# Antibody recognition of a DUF2622 domain-containing protein

The target was a DUF2622 domain-containing protein from Morganellaceae.

Target sequence: MVRYMVRVELHGAESNEYEKLHESMESIGLYKTLLSDTRRPLKLPQGTYQGESNLSAKELCFKVLKVASPLSKGSPSIIACALAGDWEAWLSFADR

Starting antibody Fv, numbered sequentially along each chain: VH: EVQLVESGGGLVQPGGSLRLSCAASGFSVLDYWIHWVRQAPGKGLEWVARIHIYVAVTRYADSVKGRFTISADTSKNTAYLQMNSLRAEDTAVYYCAKQEGGLEPSGFDVWGQGTLVTVSS VL: DIQMTQSPSSLSASVGDRVTITCRASQDISNYFDNYLAWYQQKPGKAPKLLIYWASTLQSGVPSRFSGSGSGTDFTLTISSLQPEDFATYYCQQFLGLTYTFGQGTKVEIK

Modelled complex:
């Protein structure tokens, strides 16, 4: 089980398409939020998701492409990166 | 020793409320999806709700949306199902279950033994 | 919601028989090579037990006589040689949607 950070950029999309993307990404185990040290939800930047998968980064990109393509007017841009132990983020709270 | 133990079932009148507990041991409820699944007497399984604390996500079946609330308390390693506005069709054995794997969608590998909720006047 | 339909509702079989149970999803529950389907066994008065997940992955401790197959909308649980302890009700379950659903169950009874 590998921890991933995934960035998706939809072409020609507005906030509605990104809201649908969040639901589709959840269906494959990728989430736009995570818990802070103070137990408040933090939101990842738009189009950025985190999760876990047994797939390689290449295989995970194919999964993401399937769910993201209907929401993009051109081929979406996708980056999947396996997280090592040394990563950090500075994020806004999701409940604002 | 991964275990889930439900409690809080009982007899309640229609329109009443009840809170079920699902005490976990052998893993942290912070790191795994916890589900509630119910089974009416003589009927099949019905998925009710799920929670993952770390990703701050809850989801509900349409049949319970607006009436039931799933939550968890990581300090007690326990998940809860708050059931309000109960109806006769909510009568069932309620199971809690742990999803296999942390975040990735999967089957439910550990189940409690269930707690009976009876909604009757 | 994604509806799951099992067939048959019940069957009678003898020890040693090959048993096949089918499950049909109302929409495609596959992505890439993954099929978002699980099979459970339940005996009276007991909690369900996971047999198979991702359509064909055998859960640890489950006998190899159980196997799962299928993709897309059509899935099959096979018991290659039925044993006395296999008389139970079997459920399929999808885990692709935001909400999950079970099939109505298939009861396997001794002949």
């Amino acid at each position: 089980m590998v921890r991933y950070m995934v960035r998706v950029e939809l072409h020609g999309a507005e906030s509605n398409e990104y809201e649908k993307l969040h639901e589709s990404m959840e269906s494959i185990g990728l989430y736009k939020t995570l818990l802070s040290d103070t137990r408040r939800p933090l939101k990842l930047p738009q189009g950025t998701y985190q999760g876990e998968s047994n797939l390689s980064a290449k295989e995970l990109c194919f999964k993401v492409l399937k769910v993201a393509s209907p929401l993009s007017k051109g081929s979406p841009s996708i980056i999947a990166c396996a997280l090592a132990g040394d990563w950090e983020a500075w994020l806004s709270f999701a409940d604002r | 020793e991964v275990q889930l133990v439900e409690s809080g079932g009982g007899l309640v009148q229609p329109g009443g409320s009840l809170r079920l507990s699902c005490a976990a041991s052998g893993f942290s409820v912070l790191d795994y999806w916890i589900h509630w699944v119910r089974q009416a007497p003589g009927k099949g399984l019905e998925w009710v709700a799920r929670i993952h604390i770390y990703v701050a996500v809850t989801r509900y079946a349409d049949s319970v949306k607006g009436r039931f609330t799933i939550s968890a308390d990581t300090s007690k390693n326990t998940a809860y199902l708050q059931m309000n506005s109960l109806r006769a069709e909510d009568t069932a054995v309620y199971y809690c279950a742990k999803q296999e794997g942390g975040l990735e969608p999967s089957g439910f590998d550990v189940w409690g033994q269930g707690t009976l909720v009876t909604v009757s006047s | 919601d994604i509806q799951m339909t099992q067939s048959p509702s019940s069957l009678s079989a003898s020890v040693g028989d090959r048993v096949t149970i089918t499950c049909r999803a109302s929409q495609d529950i596959s992505n890439y090579f993954d099929n978002y389907l699980a099979w459970y066994q339940q005996k009276p008065g007991k909690a369900p037990k996971l047999l198979i997940y991702w359509a064909s992955t055998l859960q640890s401790g489950v006998p190899s006589r159980f196997s799962g197959s299928g993709s897309g909308t059509d899935f099959t649980l096979t018991i290659s040689s039925l044993q006395p302890e296999d008389f139970a009700t079997y459920y399929c379950q999808q885990f692709l949607g935001l909400t999950y659903t079970f099939g109505q169950g298939t009861k396997v009874e001794i002949k």

However plausible they appear, all structures and binding effects described here were computed rather than measured.

## Round 1: Heavy-chain positions 53, 58 and 103

The binder was changed by three heavy-chain substitutions: Ile53 to Pro, Thr58 to Lys and Leu103 to Met. Predicted binding showed no net effect, so the starting design remained the parent, the best design so far and the basis for the next round.

In CDR-H3, Met103 kept leucine's contacts with target Tyr31, Gly51 and Glu52 and added Gln50. In CDR-H2, Pro53 only grazed target Leu35, position 58 still made no steady contact, and Tyr54 lost its packing against that leucine.

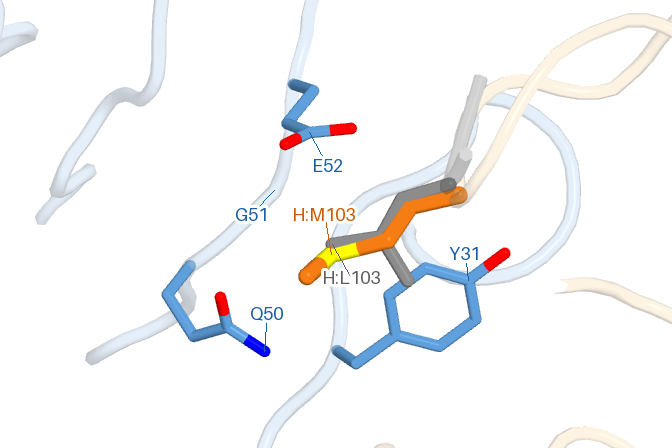
Heavy-chain Leu103 to Met, with the old side chain gray, the new one orange, and target Tyr31, Gln50, Gly51 and Glu52 blue. Here and below, any dashes link polar atoms that lie close in one sampled model; the discussion ignores those that don't recur across predictions.

## Round 2: Heavy-chain position 50, light-chain positions 32 and 98

The model indicated that heavy-chain Arg50 to Asn, with light-chain Tyr32 to Leu and Leu98 to Ile, greatly weakened the interface. No reliable complex emerged, and the parent was kept.

In the parent, heavy-chain Arg50 formed a salt bridge with target Glu26, which neutral asparagine could not reproduce. Light-chain Tyr32 lay against target Glu59 and Phe62, and light-chain Leu98 against target Glu23 and Glu26. Disturbing any of these could have contributed.

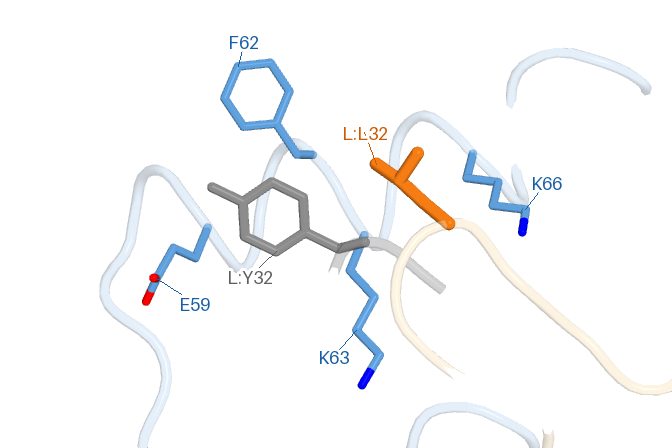
Light-chain Tyr32 to Leu, beside target Glu59, Phe62, Lys63 and Lys66.

## Round 3: Heavy-chain position 53

The variant carrying heavy-chain Ile53 to Pro alone was predicted to bind far more loosely than the parent. It could not be placed confidently and was dropped.

Ile53 had made no steady target contact, but it adjoined CDR-H2 residues that did. Proline might have distorted that loop, although the contacts did not explain why the same substitution was tolerated in round 1.

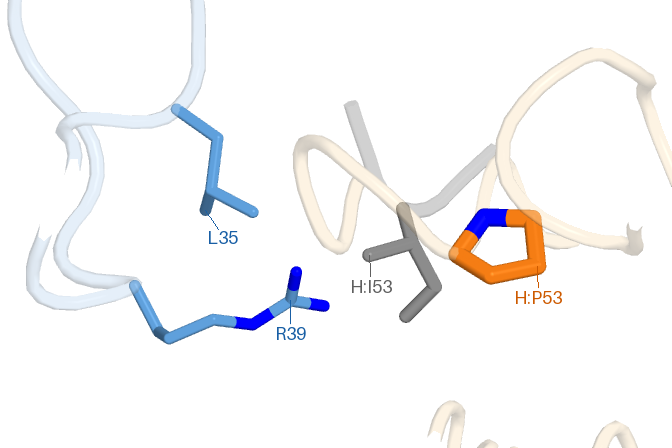
Heavy-chain Ile53 to Pro, laid onto the parent's pose near target Leu35 and Arg39.

## Round 4: Heavy-chain positions 55, 57 and 59

Heavy-chain CDR-H2 was changed by Val55 to Tyr, Val57 to His and Arg59 to His. A large impairment of predicted binding followed, with no dependable structure, and the parent stood.

Val55 had packed against target Tyr31, Val57 had lightly touched the target, and Arg59 had supplied a second salt bridge to target Glu26. Larger rings may have crowded this surface, and histidine, being mostly uncharged, would replace arginine poorly.

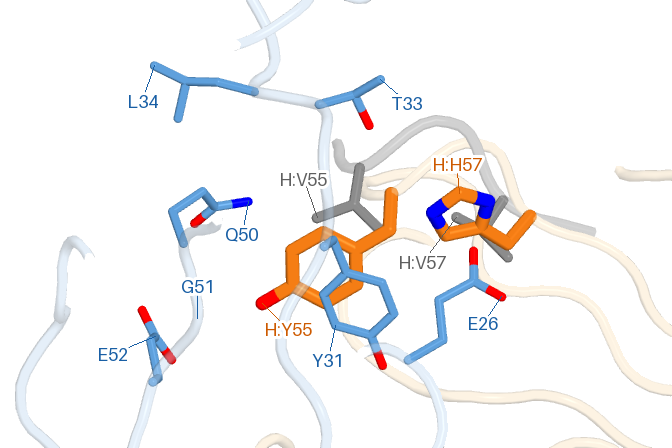
Heavy-chain Val55 to Tyr and Val57 to His, among target residues including Glu26, Tyr31, Thr33 and Leu34.

## Round 5: Heavy-chain position 33

According to the model, heavy-chain Trp33 to Phe left the interface about as strong as before. It was not carried forward.

This CDR-H1 ring still packed against target Tyr31 but lost its hydrogen bond, suggesting that aromatic contact mattered more. Shifts elsewhere may also have compensated: the antibody gained packing against target Glu26, Ser27 and Tyr31, while heavy-chain Tyr54 lost packing against target Leu35.

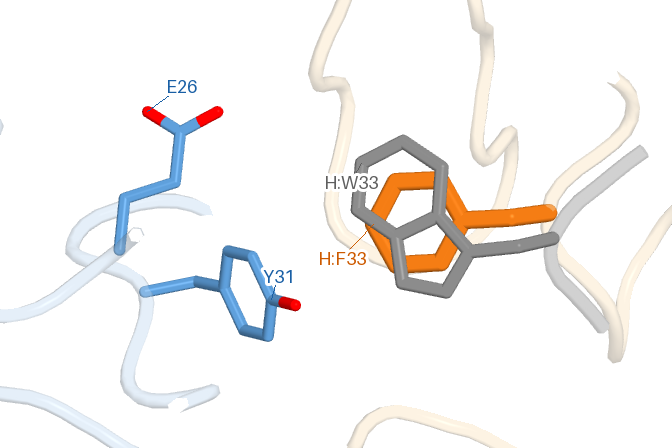
Heavy-chain Trp33 to Phe, beside target Glu26 and Tyr31.

## Round 6: Light-chain position 96

With light-chain Leu96 to Pro, the variant was expected to bind far more loosely than the parent. Its placement was uncertain, and leucine was retained.

Leu96 had only brushed target Ser27, too little contact to explain so large a loss. The leucine may instead have supported the shape of CDR-L3.

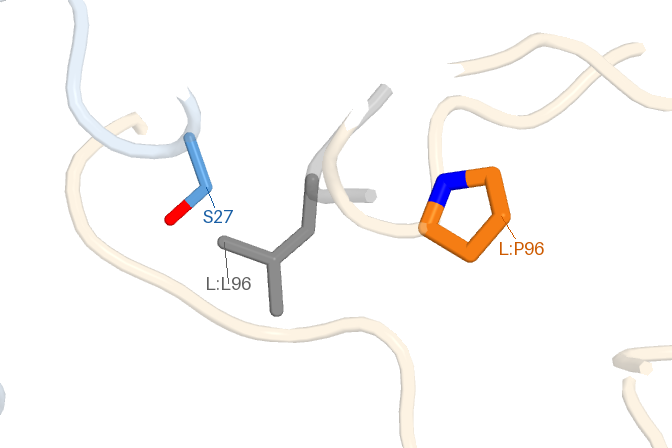
Light-chain Leu96 to Pro, beside target Ser27.

## Round 7: Light-chain position 31

The binder was changed by light-chain Asn31 to Val, in CDR-L1. What followed was a large enhancement of predicted binding, and this variant became the parent.

Asparagine had hydrogen-bonded to the backbone of target Lys63 and packed against Lys63 and Lys66. Valine instead rested against target Ile28 and Lys63. Elsewhere, light-chain Tyr32 and Tyr36 gained packing against target Lys63 and Ile28, respectively, and light-chain Leu96 gained a backbone hydrogen bond to target Ser27. Light-chain Ser30 lost its backbone bond to target Lys66.

Isoleucine and the hydrocarbon stem of lysine offer a nonpolar surface. A compact hydrophobic residue apparently suited it well enough to outweigh the lost hydrogen bonds.

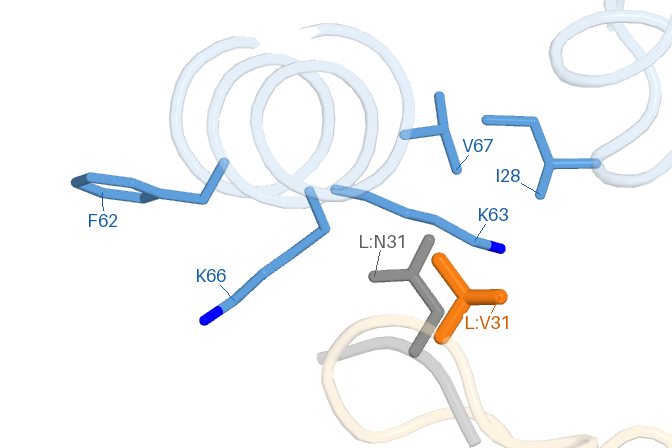
Light-chain Asn31 to Val, among target Ile28, Phe62, Lys63, Lys66 and Val67.

## Round 8: Heavy-chain position 56, light-chain positions 31 and 32

In the model, heavy-chain Ala56 to Trp, with light-chain Val31 to Tyr and Tyr32 to Trp, severely weakened the interface. No trustworthy arrangement was found, and the parent remained.

Heavy-chain Ala56 had touched target Pro41, while the light-chain pair had covered target Ile28, Glu59, Phe62 and Lys63. Every substitution enlarged a residue already in contact, so crowding was plausible, though it could not be assigned to one site.

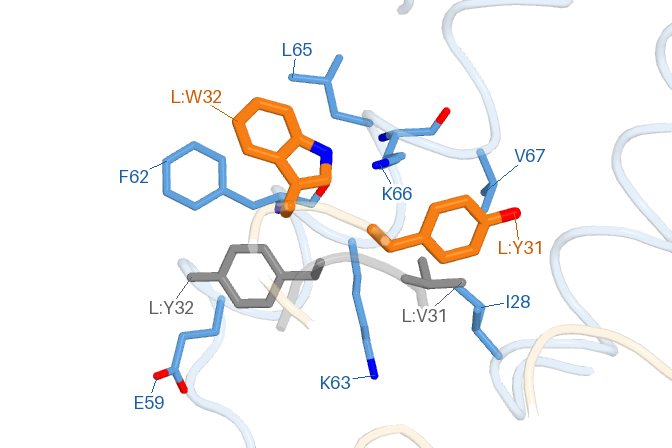
Light-chain Val31 to Tyr and Tyr32 to Trp, among target residues including Ile28, Glu59, Phe62 and Lys63.

## Round 9: Heavy-chain positions 56 and 103, light-chain position 33

The variant combining heavy-chain Ala56 to Val and Leu103 to Met with light-chain Phe33 to Ile was predicted to bind more tightly than the parent. All three substitutions were carried forward.

Where alanine had reached only target Pro41, heavy-chain Val56 also met target Thr33, Leu34 and Leu35. Heavy-chain Met103 preserved leucine's contacts and added a backbone hydrogen bond to target Glu52. Light-chain Ile33 reached target Leu55, whereas phenylalanine had lacked a steady partner. Heavy-chain Thr74, in the framework, gained contact with target Arg39, and heavy-chain Glu104 lost a salt bridge with target Lys63.

Better-fitting nonpolar side chains probably helped, but the gain belonged to the set.

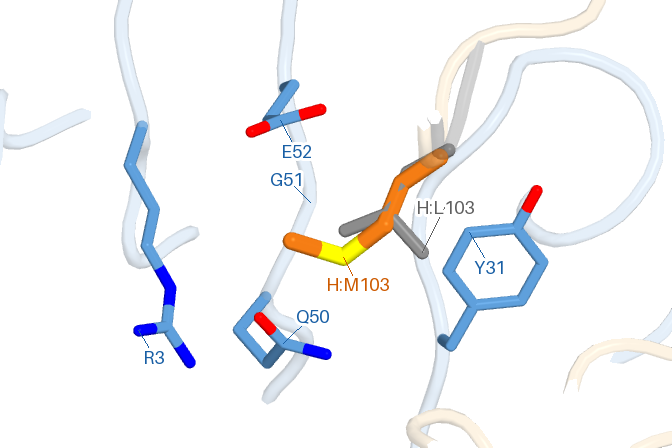
Heavy-chain Leu103 to Met, among target Arg3, Tyr31, Gln50, Gly51 and Glu52.

## Round 10: Heavy-chain position 54, light-chain positions 31 and 36

The binder received heavy-chain Tyr54 to Met, with light-chain Val31 to Glu and Tyr36 to Val. Predicted binding was greatly impaired, no convincing complex resulted, and the set was discarded.

The substitutions removed tyrosines that had hydrogen-bonded to target Arg3 and Lys63. They also put a charge where valine had packed against nonpolar target Ile28. Any of the three could have been costly.

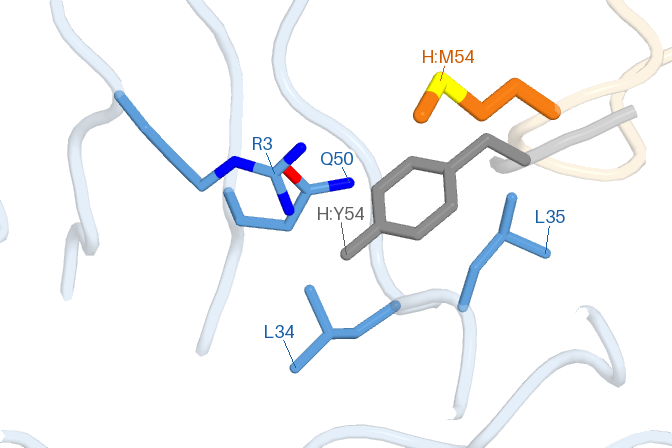
Heavy-chain Tyr54 to Met, beside target Arg3, Leu34, Leu35 and Gln50.

## Round 11: Light-chain position 96

The model indicated that light-chain Leu96 to Lys greatly weakened the interface. The parent was retained.

Leucine had packed against target Ser27 and made a backbone hydrogen bond to it, whereas lysine scarcely reached it. Light-chain Ile33 also lost contact with target Leu55, although heavy-chain Glu104 regained its salt bridge with target Lys63. Together with the proline result, this suggested that leucine helped to position CDR-L3.

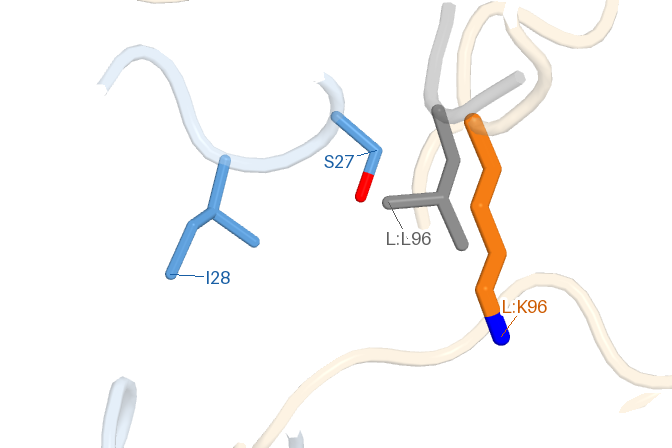
Light-chain Leu96 to Lys, beside target Ser27 and Ile28.

## Round 12: Heavy-chain positions 50 and 55, light-chain position 32

The variant bearing heavy-chain Arg50 to Tyr and Val55 to Met, with light-chain Tyr32 to Phe, was expected to bind far more loosely than the parent. It was set aside.

Heavy-chain Tyr50 replaced the salt bridge to target Glu26 with a glancing contact, while Met55 preserved valine's interactions. Light-chain Phe32 kept most of tyrosine's packing but lost target Lys66. Heavy-chain Trp33 and Tyr54 also lost their hydrogen bonds to target Tyr31 and Arg3, respectively. The missing charge pair was one plausible cause, but it was not tested alone.

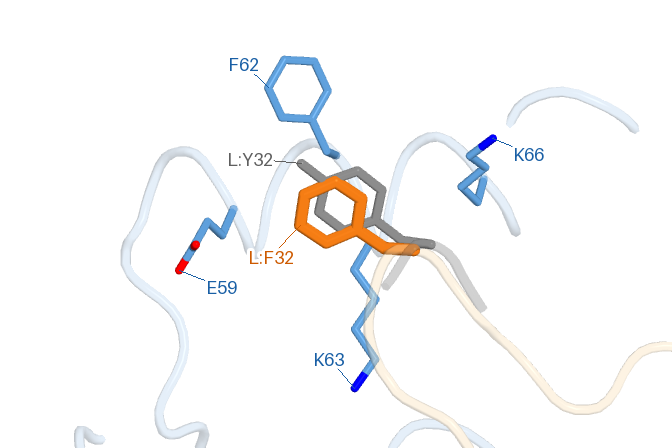
Light-chain Tyr32 to Phe, beside target Glu59, Phe62, Lys63 and Lys66.

## Round 13: Heavy-chain positions 54, 59 and 102

The binder was changed by heavy-chain Tyr54 to Arg, Arg59 to Val and Gly102 to Ser. An impairment of predicted binding followed, and the parent stood.

Arg54 kept the backbone hydrogen bond with target Leu35 but lost tyrosine's contacts with target Arg3 and Leu34, perhaps for want of the ring and its hydroxyl. Val59 gave up the salt bridge to target Glu26. Ser102, like glycine, merely skimmed target Glu52.

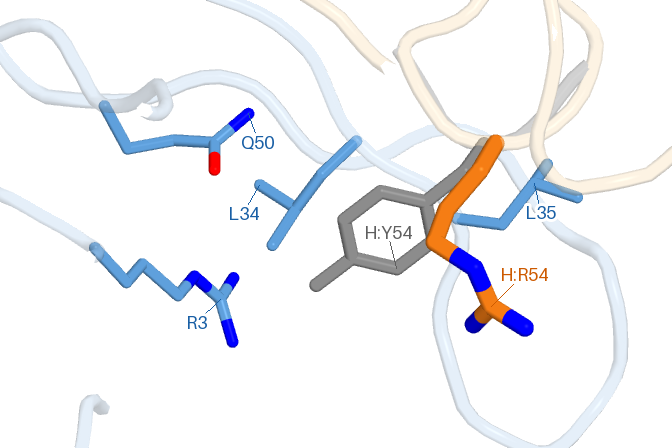
Heavy-chain Tyr54 to Arg, beside target Arg3, Leu34, Leu35 and Gln50.

## Round 14: Heavy-chain positions 54 and 102, light-chain position 36

According to the model, heavy-chain Tyr54 to Pro and Gly102 to Gln, with light-chain Tyr36 to Gly, severely weakened the interface. The binding geometry was unresolved, and none was adopted.

Proline could not offer tyrosine's hydrogen bond to target Arg3 and might have disturbed the backbone pairing with target Leu35. Light-chain Gly36 had no side chain to cover target Ile28 and Lys63. The glutamine's contribution was unknown.

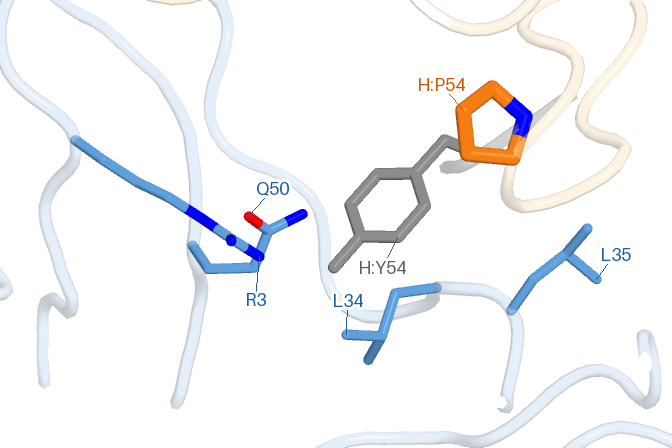
Heavy-chain Tyr54 to Pro, laid onto the parent's pose near target Arg3, Leu34, Leu35 and Gln50.

## Round 15: Heavy-chain position 54

With heavy-chain Tyr54 to Glu alone, predicted binding was far looser than the parent's. Tyrosine was kept.

Although glutamate could in principle pair with target Arg3, it made only marginal contact with that residue and target Leu35. Tyrosine's packing and hydrogen bonds disappeared, as did the contact between light-chain Ile33 and target Leu55. Complementary charge was apparently no substitute for a ring that both packed and presented a hydroxyl.

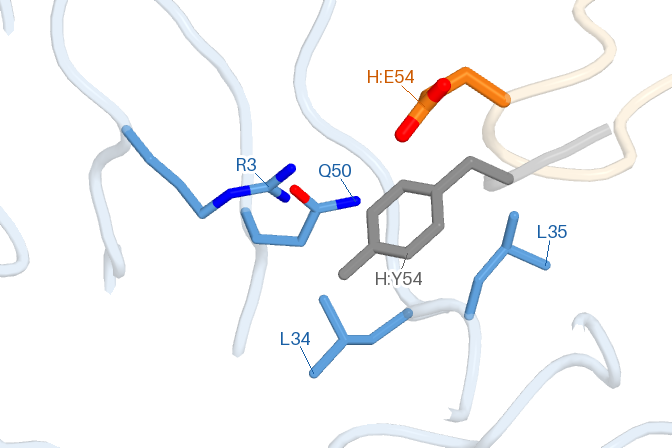
Heavy-chain Tyr54 to Glu, beside target Arg3, Leu34, Leu35 and Gln50.

## Round 16: Heavy-chain position 59, light-chain positions 36 and 97

The binder received heavy-chain Arg59 to Thr, with light-chain Tyr36 to Gln and Gly97 to Tyr. A large loss of predicted binding followed, without a reliable structure, so the parent remained.

Threonine could not maintain the salt bridge to target Glu26, and glutamine lacked the ring that had covered target Ile28 and Lys63. Tyrosine added bulk where glycine had just grazed target Ser27. These possible costs could not be separated.

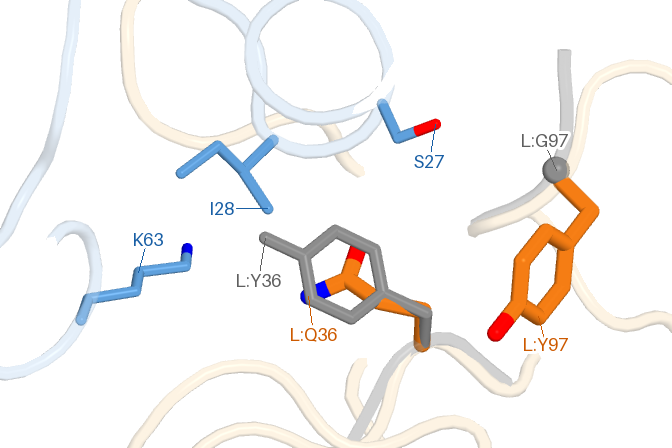
Light-chain Tyr36 to Gln and Gly97 to Tyr, laid onto the parent's pose near target Ser27, Ile28 and Lys63.

## Round 17: Heavy-chain position 57

In the model, heavy-chain Val57 to Thr greatly weakened the interface. It was not retained.

Valine had only brushed target Glu26, Tyr31 and Thr33, whereas the similarly shaped threonine hydrogen-bonded to Glu26. However, heavy-chain Tyr54 lost its packing against target Arg3 and its backbone pairing with target Leu35, and heavy-chain Val56 lost target Leu34. New contacts with target Thr33 and Leu35 did not compensate. The added hydroxyl may have drawn CDR-H2 out of a better arrangement.

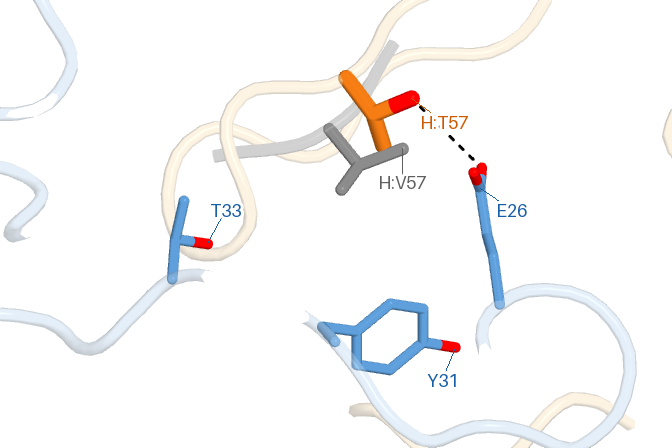
Heavy-chain Val57 to Thr, beside target Glu26, Tyr31 and Thr33.

## Round 18: Light-chain position 54

The variant carrying light-chain Trp54 to Tyr was predicted to bind about as well as the parent, which was kept.

Neither ring made steady target contact from this CDR-L2 position, which probably explained the tolerance. Heavy-chain Glu104 gained contacts with target Ser53 and Asn54, while heavy-chain Thr74 lost its packing against target Arg39.

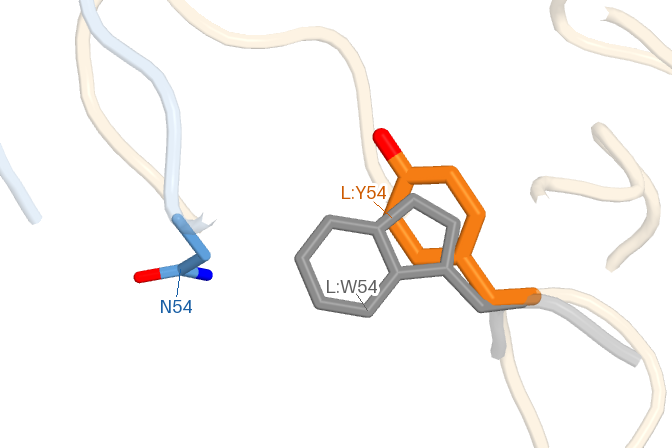
Light-chain Trp54 to Tyr, near target Asn54.

## The resulting design and what the predictions favored

The best design came from round 9 and was predicted to bind far better than the start, with a confidently modelled interface. It carried light-chain Asn31 to Val and Phe33 to Ile, and heavy-chain Ala56 to Val and Leu103 to Met.

Final sequence: VH: EVQLVESGGGLVQPGGSLRLSCAASGFSVLDYWIHWVRQAPGKGLEWVARIHIYVVVTRYADSVKGRFTISADTSKNTAYLQMNSLRAEDTAVYYCAKQEGGMEPSGFDVWGQGTLVTVSS VL: DIQMTQSPSSLSASVGDRVTITCRASQDISVYIDNYLAWYQQKPGKAPKLLIYWASTLQSGVPSRFSGSGSGTDFTLTISSLQPEDFATYYCQQFLGLTYTFGQGTKVEIK

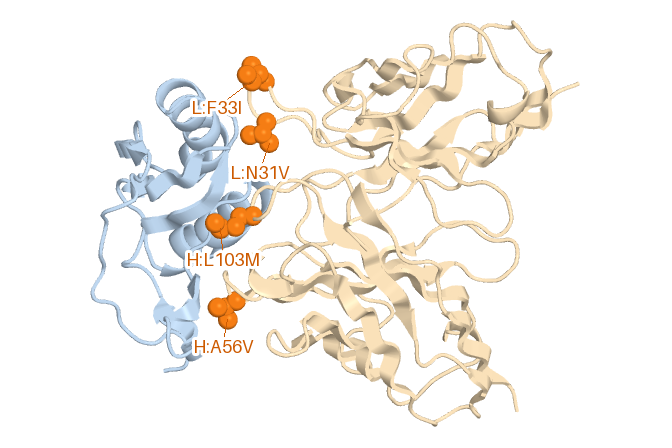
The final complex, with the target pale blue, the binder pale orange, and side chains that differ from the start as orange spheres.

Against the target's helices, the predictions favored a compact nonpolar residue at light-chain position 31, where valine gave the only gain traced to a single substitution. Around it, light-chain Tyr32, Asp34 and Tyr36 met target Lys63 with aromatic packing, a negative charge and a hydrogen bond. Leucine was preferred at light-chain position 96, beside target Ser27. Heavy-chain Arg50 and Arg59 paired with target Glu26, and every variant lacking either fared worse, though each also carried other substitutions.

Along the target's strands and the adjoining loop, the predictions favored heavy-chain Tyr54 against target Arg3, Leu34 and Leu35, and accepted either tryptophan or phenylalanine at heavy-chain position 33 against target Tyr31. Moderately sized hydrophobic residues at heavy-chain positions 56 and 103 and light-chain position 33 helped as a group.

The predictions argued against glutamate at heavy-chain position 54, threonine at heavy-chain position 57, proline alone at heavy-chain position 53, and proline or lysine at light-chain position 96. They also disfavored adding several bulky rings at existing contacts. Overall, they favored modest improvements in nonpolar fit that preserved the contacting tyrosines and both salt bridges to target Glu26.